Student: The target is a geobacillin-26 family protein from Brevibacillus laterosporus: MEILEDNDSLRVVRVESENGITEATYDKMNHTIEFDDGIKTQVSIEDPEEQVQKEKDRQKRSTKNIVREAQDMYFGYYYVIDKSGGKKYWDVGNGKRGTYVKQTSRNKADLFHYEDKVDELLKAETLFAVNTTVSASSFIASVKGIKSSWGADRMVAFLTGAGFGMAAAVNGADVILAERKAARAFDVIMDGE

The starting nanobody, numbered sequentially like the target, is: QVQLQESGGGLVQAGGSLRLSCAASGRTLRNYIVGWFRQAPGKEREFVAAIYWIVDITYDADSVKGRFAISRDNAKNTVYLQMNSLKPEDTAVYYCAAELFGITPNRPAEYDYWGQGTQVTVSS

This is the structural model for those sequences.
């Protein structure tokens, strides 16, 4: 992995793999990674300490009748399900964008799907965190080098080559795949308004 | 803020069993590590067991391995410590603790939220 550009607005990295050379551009302003095949991933990668502080600050705010809530460790995906007047309301977000919507028969399946993907992401992140001595910052930096067309085997090979142990590399690839699923589920909610 | 309340302590004869409960209120525990610690008179607070809620992964101190088991109940937002084959050396105040996004299970300083404690006394 080679850094070609690194300034206040972007970082460009070059990655050699068995399939050739890939360049990825991290947009620091929009928190996106764009790979040389044109695929773009929404990334809201924040310092893990900042994520903990943000969640602690959110929990200090009085919330009424929380039915269920969760937030992932690294990317900022969350849901908070409130109940008011016999109806459920969802506060959902990805660390950059969010919305507050009433649960209806039309959107219920999409909301539950998003909940499942945030839970899966949090599970994958937890397994990664307990199985690694590698810092969150090192993992996030390595994520920037992973091409969106890569399957799990290539991600594991890349992370292992970048200095992760095999267990951490496997768990790290699972985190990346779970984030992609959460991103798609979030986009479905936002497209439905 | 999450609030923790322990219960289930008491007096028990050596070889007996107790089950401690730690009920959480104010917040749900999906994002938390939850731990049990104990403190005997004149001693420092000692790690007993911990659980990562979302993945149900547990850790036990060597001194209680095979005798104590930590578990959780999603519906009740409660963590349990099942204590079997109790010894007089297990006599202590038992504390429940929790940490948002906690990674390190066995260090009291890593936990921000603590219950008030429940006394466990094991007689000879």
């Amino acid at each position: 992995m080679e850094i070609l550009e690194d300034n206040d607005s972007l970082r460009v990295v070059r990655v050699e793999s068995e399939n050739g050379i890939t360049e990825a551009t991290y947009d620091k302003m929009n928190h996106t990674i764009e790979f040389d095949d044109g695929i773009k991933t929404q990334v809201s990668i924040e310092d893990p300490e900042e994520q903990v502080q943000k969640e602690k600050d959110r929990q200090k705010r009085s919330t009424k009748n929380i039915v269920r809530e969760a937030q992932d460790m690294y990317f900022g995906y969350y849901y908070v399900i409130d109940k008011s007047g016999g109806k459920k309301y969802w506060d959902v977000g990805n660390g950059k964008r969010g919305t507050y919507v009433k649960q209806t028969s039309r959107n219920k399946a999409d909301l539950f799907h998003y909940e499942d993907k945030v839970d899966e992401l949090l599970k994958a992140e937890t397994l990664f965190a307990v199985n690694t001595t590698v810092s969150a910052s090192s993992f996030i930096a390595s994520v920037k080098g992973i091409k969106s067309s890569w399957g799990a085997d290539r991600m594991v090979a890349f992370l292992t080559g970048a200095g992760f142990g095999m267990a951490a590399a496997v768990n790290g690839a699972d985190v990346i795949l779970a984030e992609r699923k959460a991103a798609r589920a979030f986009d479905v909610i936002m497209d439905g308004e | 803020q999450v609030q923790l309340q322990e219960s289930g302590g008491g007096l028990v004869q050596a070889g007996g069993s107790l089950r401690l409960s730690c009920a959480a209120s104010g917040r749900t525990l999906r994002n938390y590590i939850v731990g049990w610690f104990r403190q005997a008179p004149g001693k420092e607070r000692e790690f007993v067991a911990a659980i990562y809620w979302i993945v149900d992964i547990t850790y036990d101190a060597d001194s209680v391995k095979g005798r104590f088991a930590i578990s959780r109940d999603n519906a009740k937002n409660t963590v349990y410590l099942q204590m079997n084959s109790l010894k007089p050396e297990d006599t202590a105040v038992y504390y429940c603790a929790a940490e948002l996004f906690g990674i390190t299970p066995n260090r009291p300083a890593e936990y921000d939220y603590w219950g008030q404690g429940t006394q466990v006394t094991v007689s000879s």

All structures and outcomes here are computed predictions, not measurements.

In the binder, Y52 packs against target T126 and V130, and E99 forms a salt bridge with target K56. What do Y52D and E99Q do?

Tutor: Predicted binding is much weaker, with no reliable pose. Putting charge beside a nonpolar patch and removing a salt bridge could both contribute. The starting design remains the template.

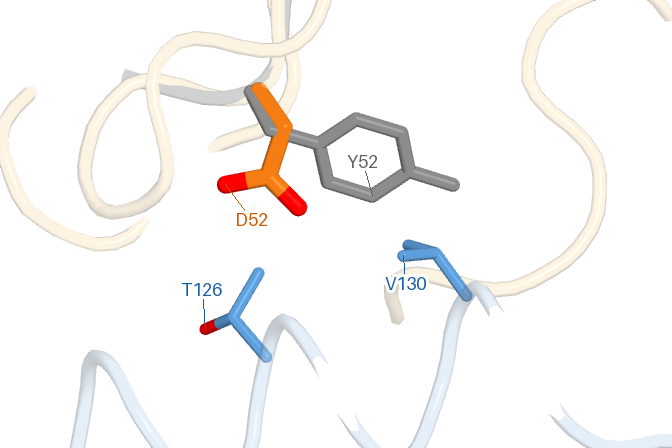
Y52D overlaid on the earlier pose near T126 and V130, with old side chains gray, new ones orange and target residues blue. Throughout, dashed lines are the polar contacts of just the one model drawn; the text follows the consensus of the predictions, so the two can differ.

Student: Next are Y32L, I54Y and D112Q. Y32 hydrogen-bonds to target Q59, I54 rests on target L122, K123 and T126, and D112 has no stable contact.

Tutor: This variant ranks worse. L32 loses the hydrogen bond, and Y54 lies against target D119 and K123 instead. Tyrosine may fit that helix less well than isoleucine, though neither change is isolated.

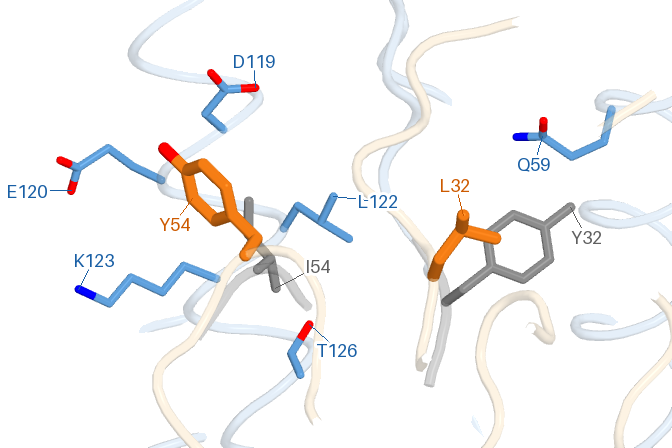
I54Y and Y32L with target Q59, L122, K123 and T126.

Student: What about R30S, L100F and A109S? R30 pairs with target D119 but sits near positively charged R68. L100 touches target E55 and K56, while A109 makes no lasting contact.

Tutor: The calculation favors this variant, which becomes the template. S30 hydrogen-bonds to the target's E69 backbone and touches A70, while F100 meets target K56, Q59 and Q71. Relieved repulsion and a broader packing surface may together outweigh the lost salt bridges of R30 and E99.

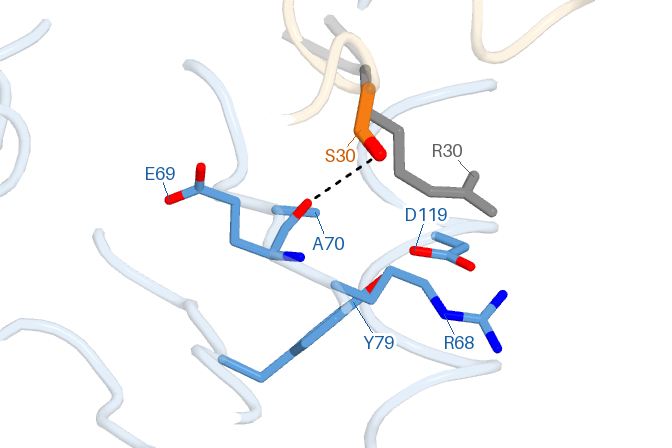
R30S with target R68, E69, A70 and D119.

Student: E110 has no steady contact with the target. Does E110K matter?

Tutor: It is predicted to be neutral, so the template stays. K110 finds no partner either, which probably explains why reversing the charge matters so little.

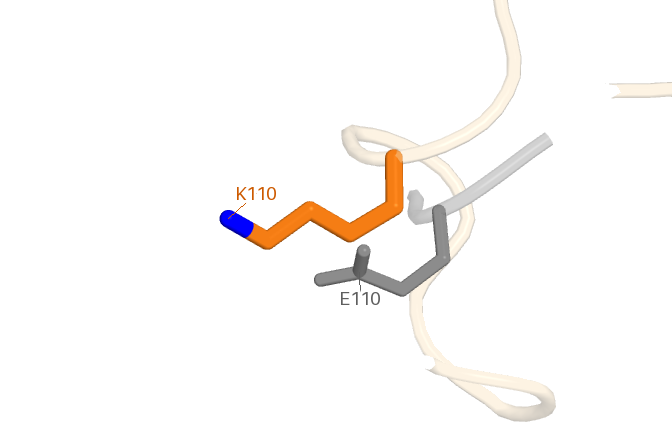
E110K, with no target residue close enough to show.

Student: Now R27Y, N31A and F101Q. R27 hydrogen-bonds to target Q59, N31 to the target's Q71 backbone, and F101 packs against target Q71, D72 and M73.

Tutor: They are strongly disfavored by the calculation, and no dependable pose emerges. Hydrogen-bonding groups and aromatic packing are disturbed together, so no single change can be blamed.

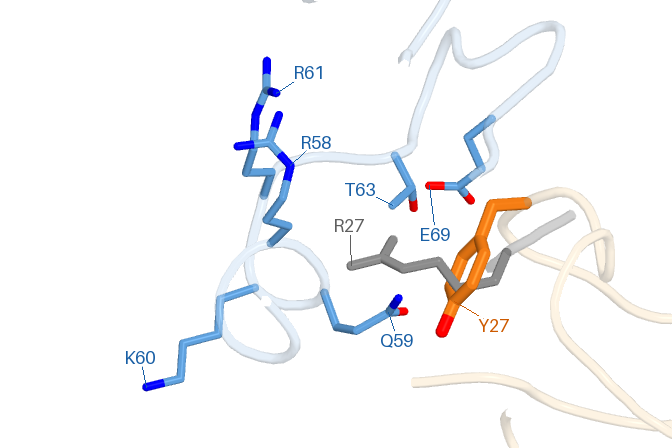
R27Y overlaid on the earlier pose near target Q59 and E69.

Student: And R27K alone, at that same contact with target Q59?

Tutor: It ranks about the same and is not carried forward. K27 keeps the packing and backbone hydrogen bond to Q59 and forms a salt bridge with target E69. One long, positive side chain apparently substitutes for another.

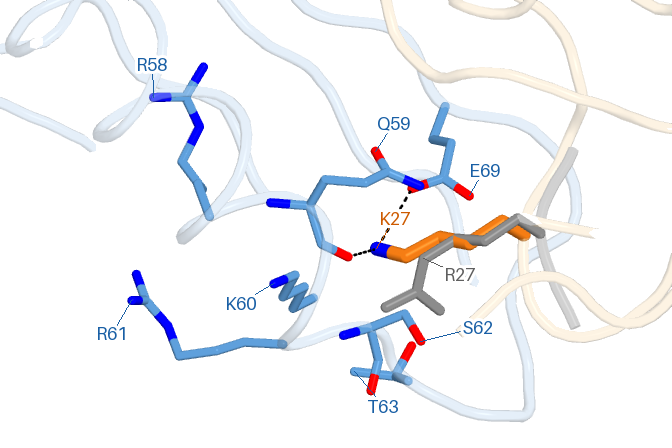
R27K with target Q59 and E69.

Student: How about G26W, R27L and F100Y? G26 grazes target T63, R27 bonds to target Q59, and F100 lies against target K56, Q59 and Q71.

Tutor: Predicted binding is weaker. W26 reaches target K64 and Y100 meets target Q59 and K60, but L27 has no stable partner. Binder T28 and S30 lose their hydrogen bonds to target E69, suggesting that new packing fails to compensate for a displaced CDR1 loop.

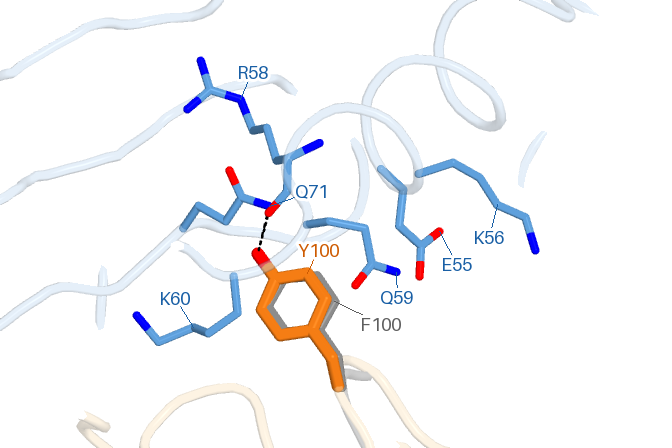
F100Y with target K56, Q59, K60 and Q71.

Student: N31 packs on target Q71 and hydrogen-bonds to its backbone. What happens with N31S?

Tutor: It ranks far worse. Serine keeps the hydrogen bond, but both it and binder F101 stop packing against Q71. Asparagine's size and shape probably matter alongside its polarity.

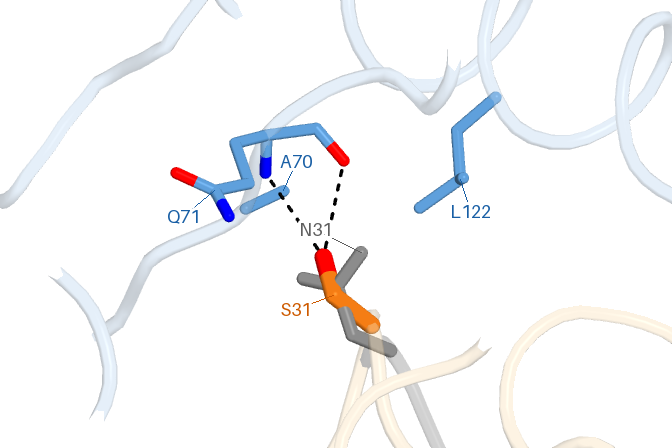
N31S with target A70, Q71 and L122.

Student: And F101T, where the ring covers target Q71, D72 and M73?

Tutor: That is predicted to be strongly deleterious. T101 retains only M73. A short, branched side chain seems unable to span the surface that the ring covers.

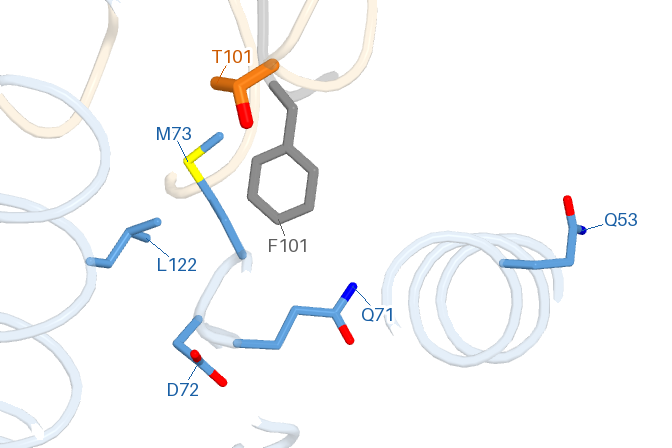
F101T with target Q71, D72 and M73.

Student: Consider R27Y, Y32S and Y52A. R27 bonds to target Q59, Y32 now just brushes it, and Y52 rests on target T126 and V130.

Tutor: Predicted binding is far weaker, and the binder has no convincing placement. Trimming both tyrosines while replacing arginine may remove too much support, but their effects cannot be separated.

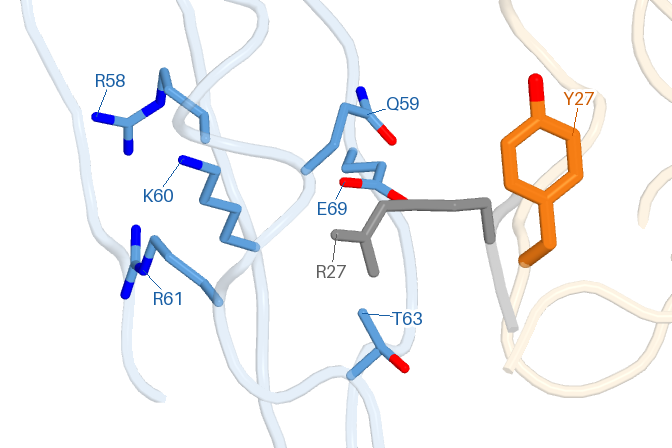
R27Y overlaid on the earlier pose beside target Q59, R61 and E69.

Student: What does Y52I do alone, at that contact with target T126 and V130?

Tutor: It ranks far better and becomes the template. I52 touches those residues only lightly, so its contacts do not explain the gain. Perhaps a compact hydrophobic side chain lets the neighboring loops settle better.

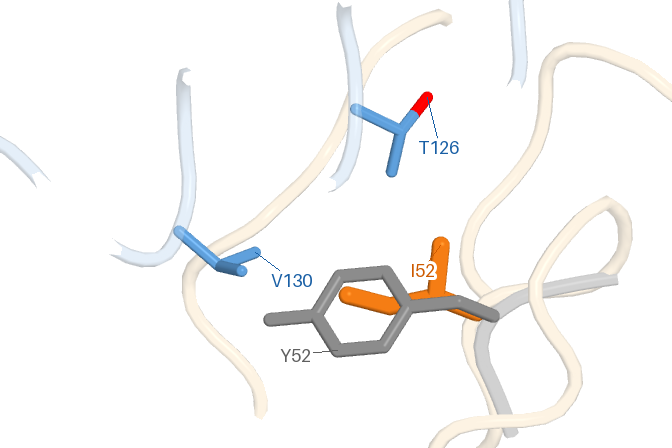
Y52I with target T126 and V130.

Student: Next come F100Y, F101L and D112L. F100 now meets target E55 and D57, F101 covers target Q71, D72 and M73, and D112 has no regular partner.

Tutor: The calculation strongly disfavors them. The pose shifts, Y100 and L101 make only glancing contacts, and binder I103 leaves target A129 and V130. Losing the ring at 101 is a plausible cause, given F101T, though it is not isolated here.

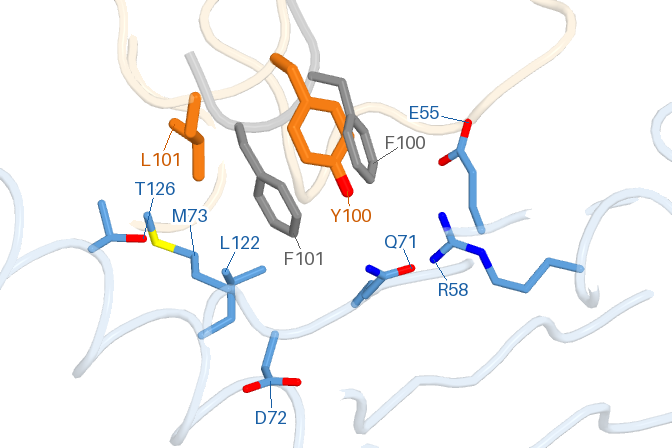
F101L and F100Y with target E55, Q71, M73, L122 and T126.

Student: What about R27H and D112P? In this template, R27 forms salt bridges with target D57 and E69, while D112 still has no steady contact.

Tutor: Predicted binding is stronger, and both changes enter the template. H27 packs against target S62 and E69 and hydrogen-bonds to E69, while binder T28 gains target R68. Histidine's compact polar ring may fit well here. P112 makes no steady contact but could stiffen CDR3, so either change may contribute.

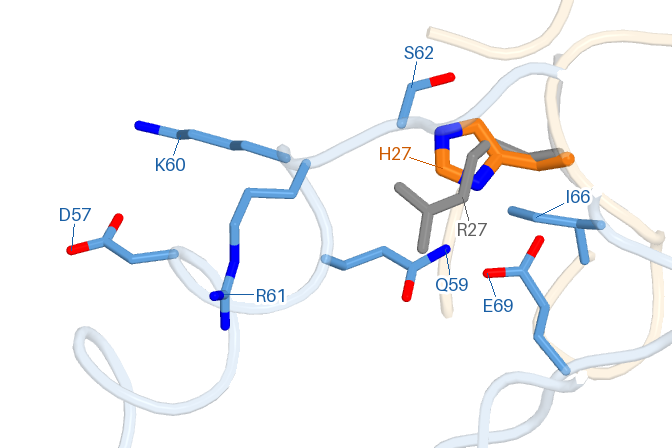
R27H with target D57, S62 and E69.

Student: Now I54F and F100K. I54 sits on target L122, K123 and T126, and F100 at this point touches target Q59 and Q71.

Tutor: This variant ranks much worse, without a trustworthy pose. A ring at 54 may crowd the helix, and lysine at 100 gives up a flat packing face. Either could be responsible.

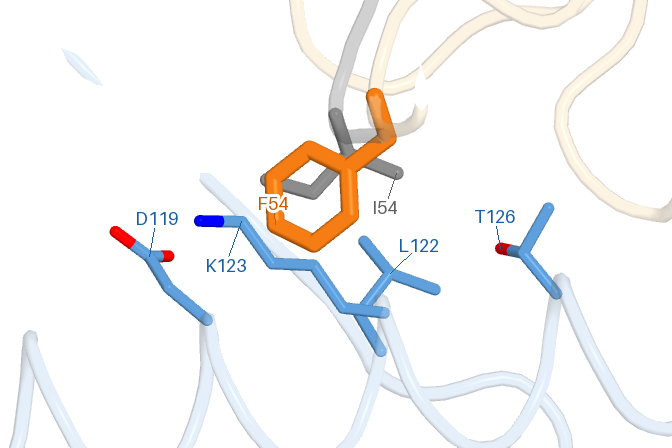
I54F with target L122, K123 and T126.

Student: And S30V with N31R? S30 bonds to the target's E69 backbone and touches A70, while N31 bonds to and packs against target Q71.

Tutor: They are predicted to be highly deleterious. R31 gains a salt bridge with target E55 and touches Q71 and L122, but binder residues 28, 30 and 31 lose hydrogen bonds to the E69–Q71 strand. The new contacts apparently cannot replace that network.

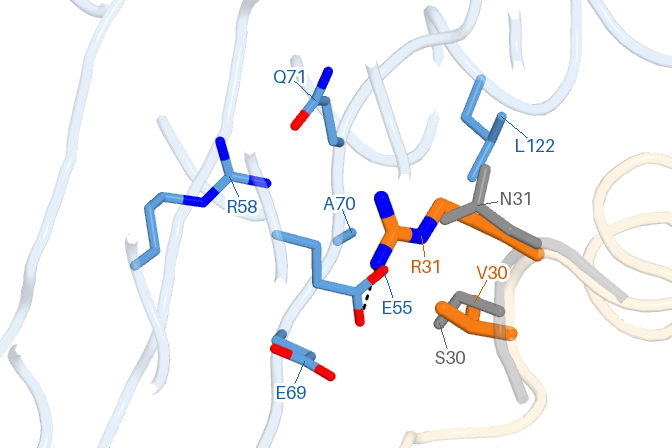
N31R and S30V near target E55, E69 and Q71, with the old binder overlaid on the new pose.

Student: What of Y32F, I54V and Y59A? Y32 brushes target Q59, I54 packs against target L122, K123 and T126, and binder Y59 grazes target V130.

Tutor: Predicted binding is much weaker, and the pose is unresolved. Each change removes atoms, so small losses of packing or loop support may add up.

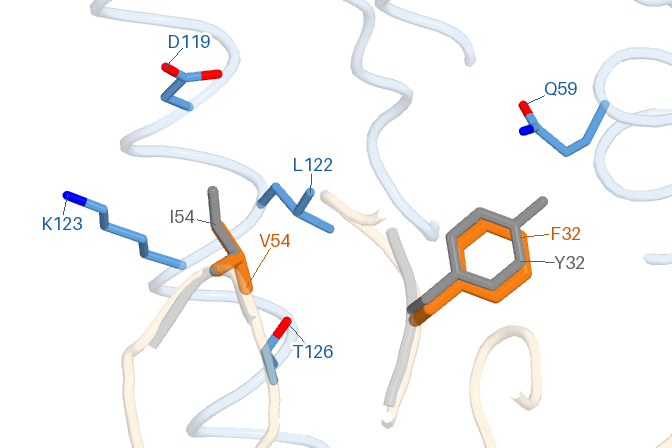
I54V and Y32F overlaid on the earlier pose near target Q59, L122, K123 and T126.

Student: How do G26S, F101V and I103V fare? G26's backbone hydrogen-bonds to target S62, F101 covers target Q71, D72 and M73, and I103 meets target A129 and V130.

Tutor: They are heavily disfavored by the calculation. S26 only skims target T63 and I66, V101 just reaches target T126, and V103 has no stable contact. Binder T28 and S30 also lose hydrogen bonds to target E69. The valines are probably too short, though G26S may share responsibility.

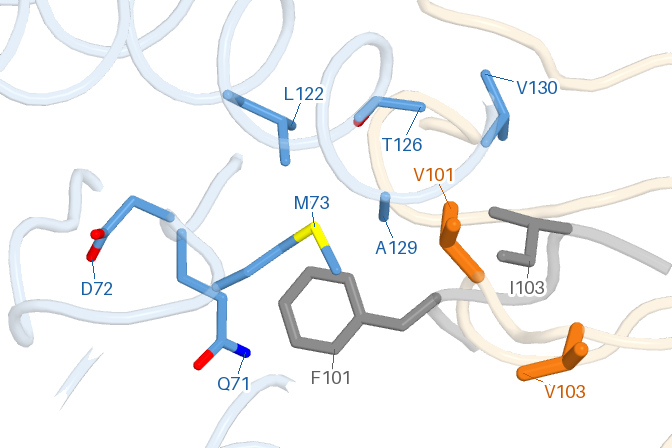
F101V and I103V with target Q71, M73, T126, A129 and V130.

Student: Which design is best overall?

Tutor: The one carrying R27H, R30S, Y52I, L100F, A109S and D112P. It ranks far better than the start, with a confidently predicted interface: QVQLQESGGGLVQAGGSLRLSCAASGHTLSNYIVGWFRQAPGKEREFVAAIIWIVDITYDADSVKGRFAISRDNAKNTVYLQMNSLKPEDTAVYYCAAEFFGITPNRPSEYPYWGQGTQVTVSS

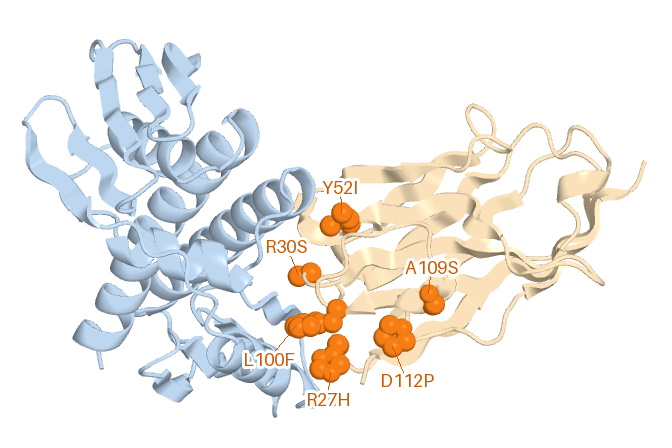
The final complex, with the target pale blue, the binder pale orange and changed side chains as orange spheres.

Student: So what does this target want from a binder?

Tutor: The predictions favor a CDR1 that hydrogen-bonds along target E69 to Q71, using H27, T28, a small polar S30 and asparagine at 31, with G26's backbone meeting target S62. In CDR3, they favor phenylalanine at 101 across target Q71, D72 and M73, with F100 against Q59 and Q71. Along the target helix from L122 to V130, they favor branched hydrophobic side chains: I54, V55 and I103, with isoleucine preferred to tyrosine at 52.

The clearest things to avoid are serine at 31 and threonine at 101, each disfavored on its own. Evidence from combined changes also argues, less firmly, against rings at 54, a shorter side chain at 103, and trading the CDR1 hydrogen bonds for extra bulk or a salt bridge.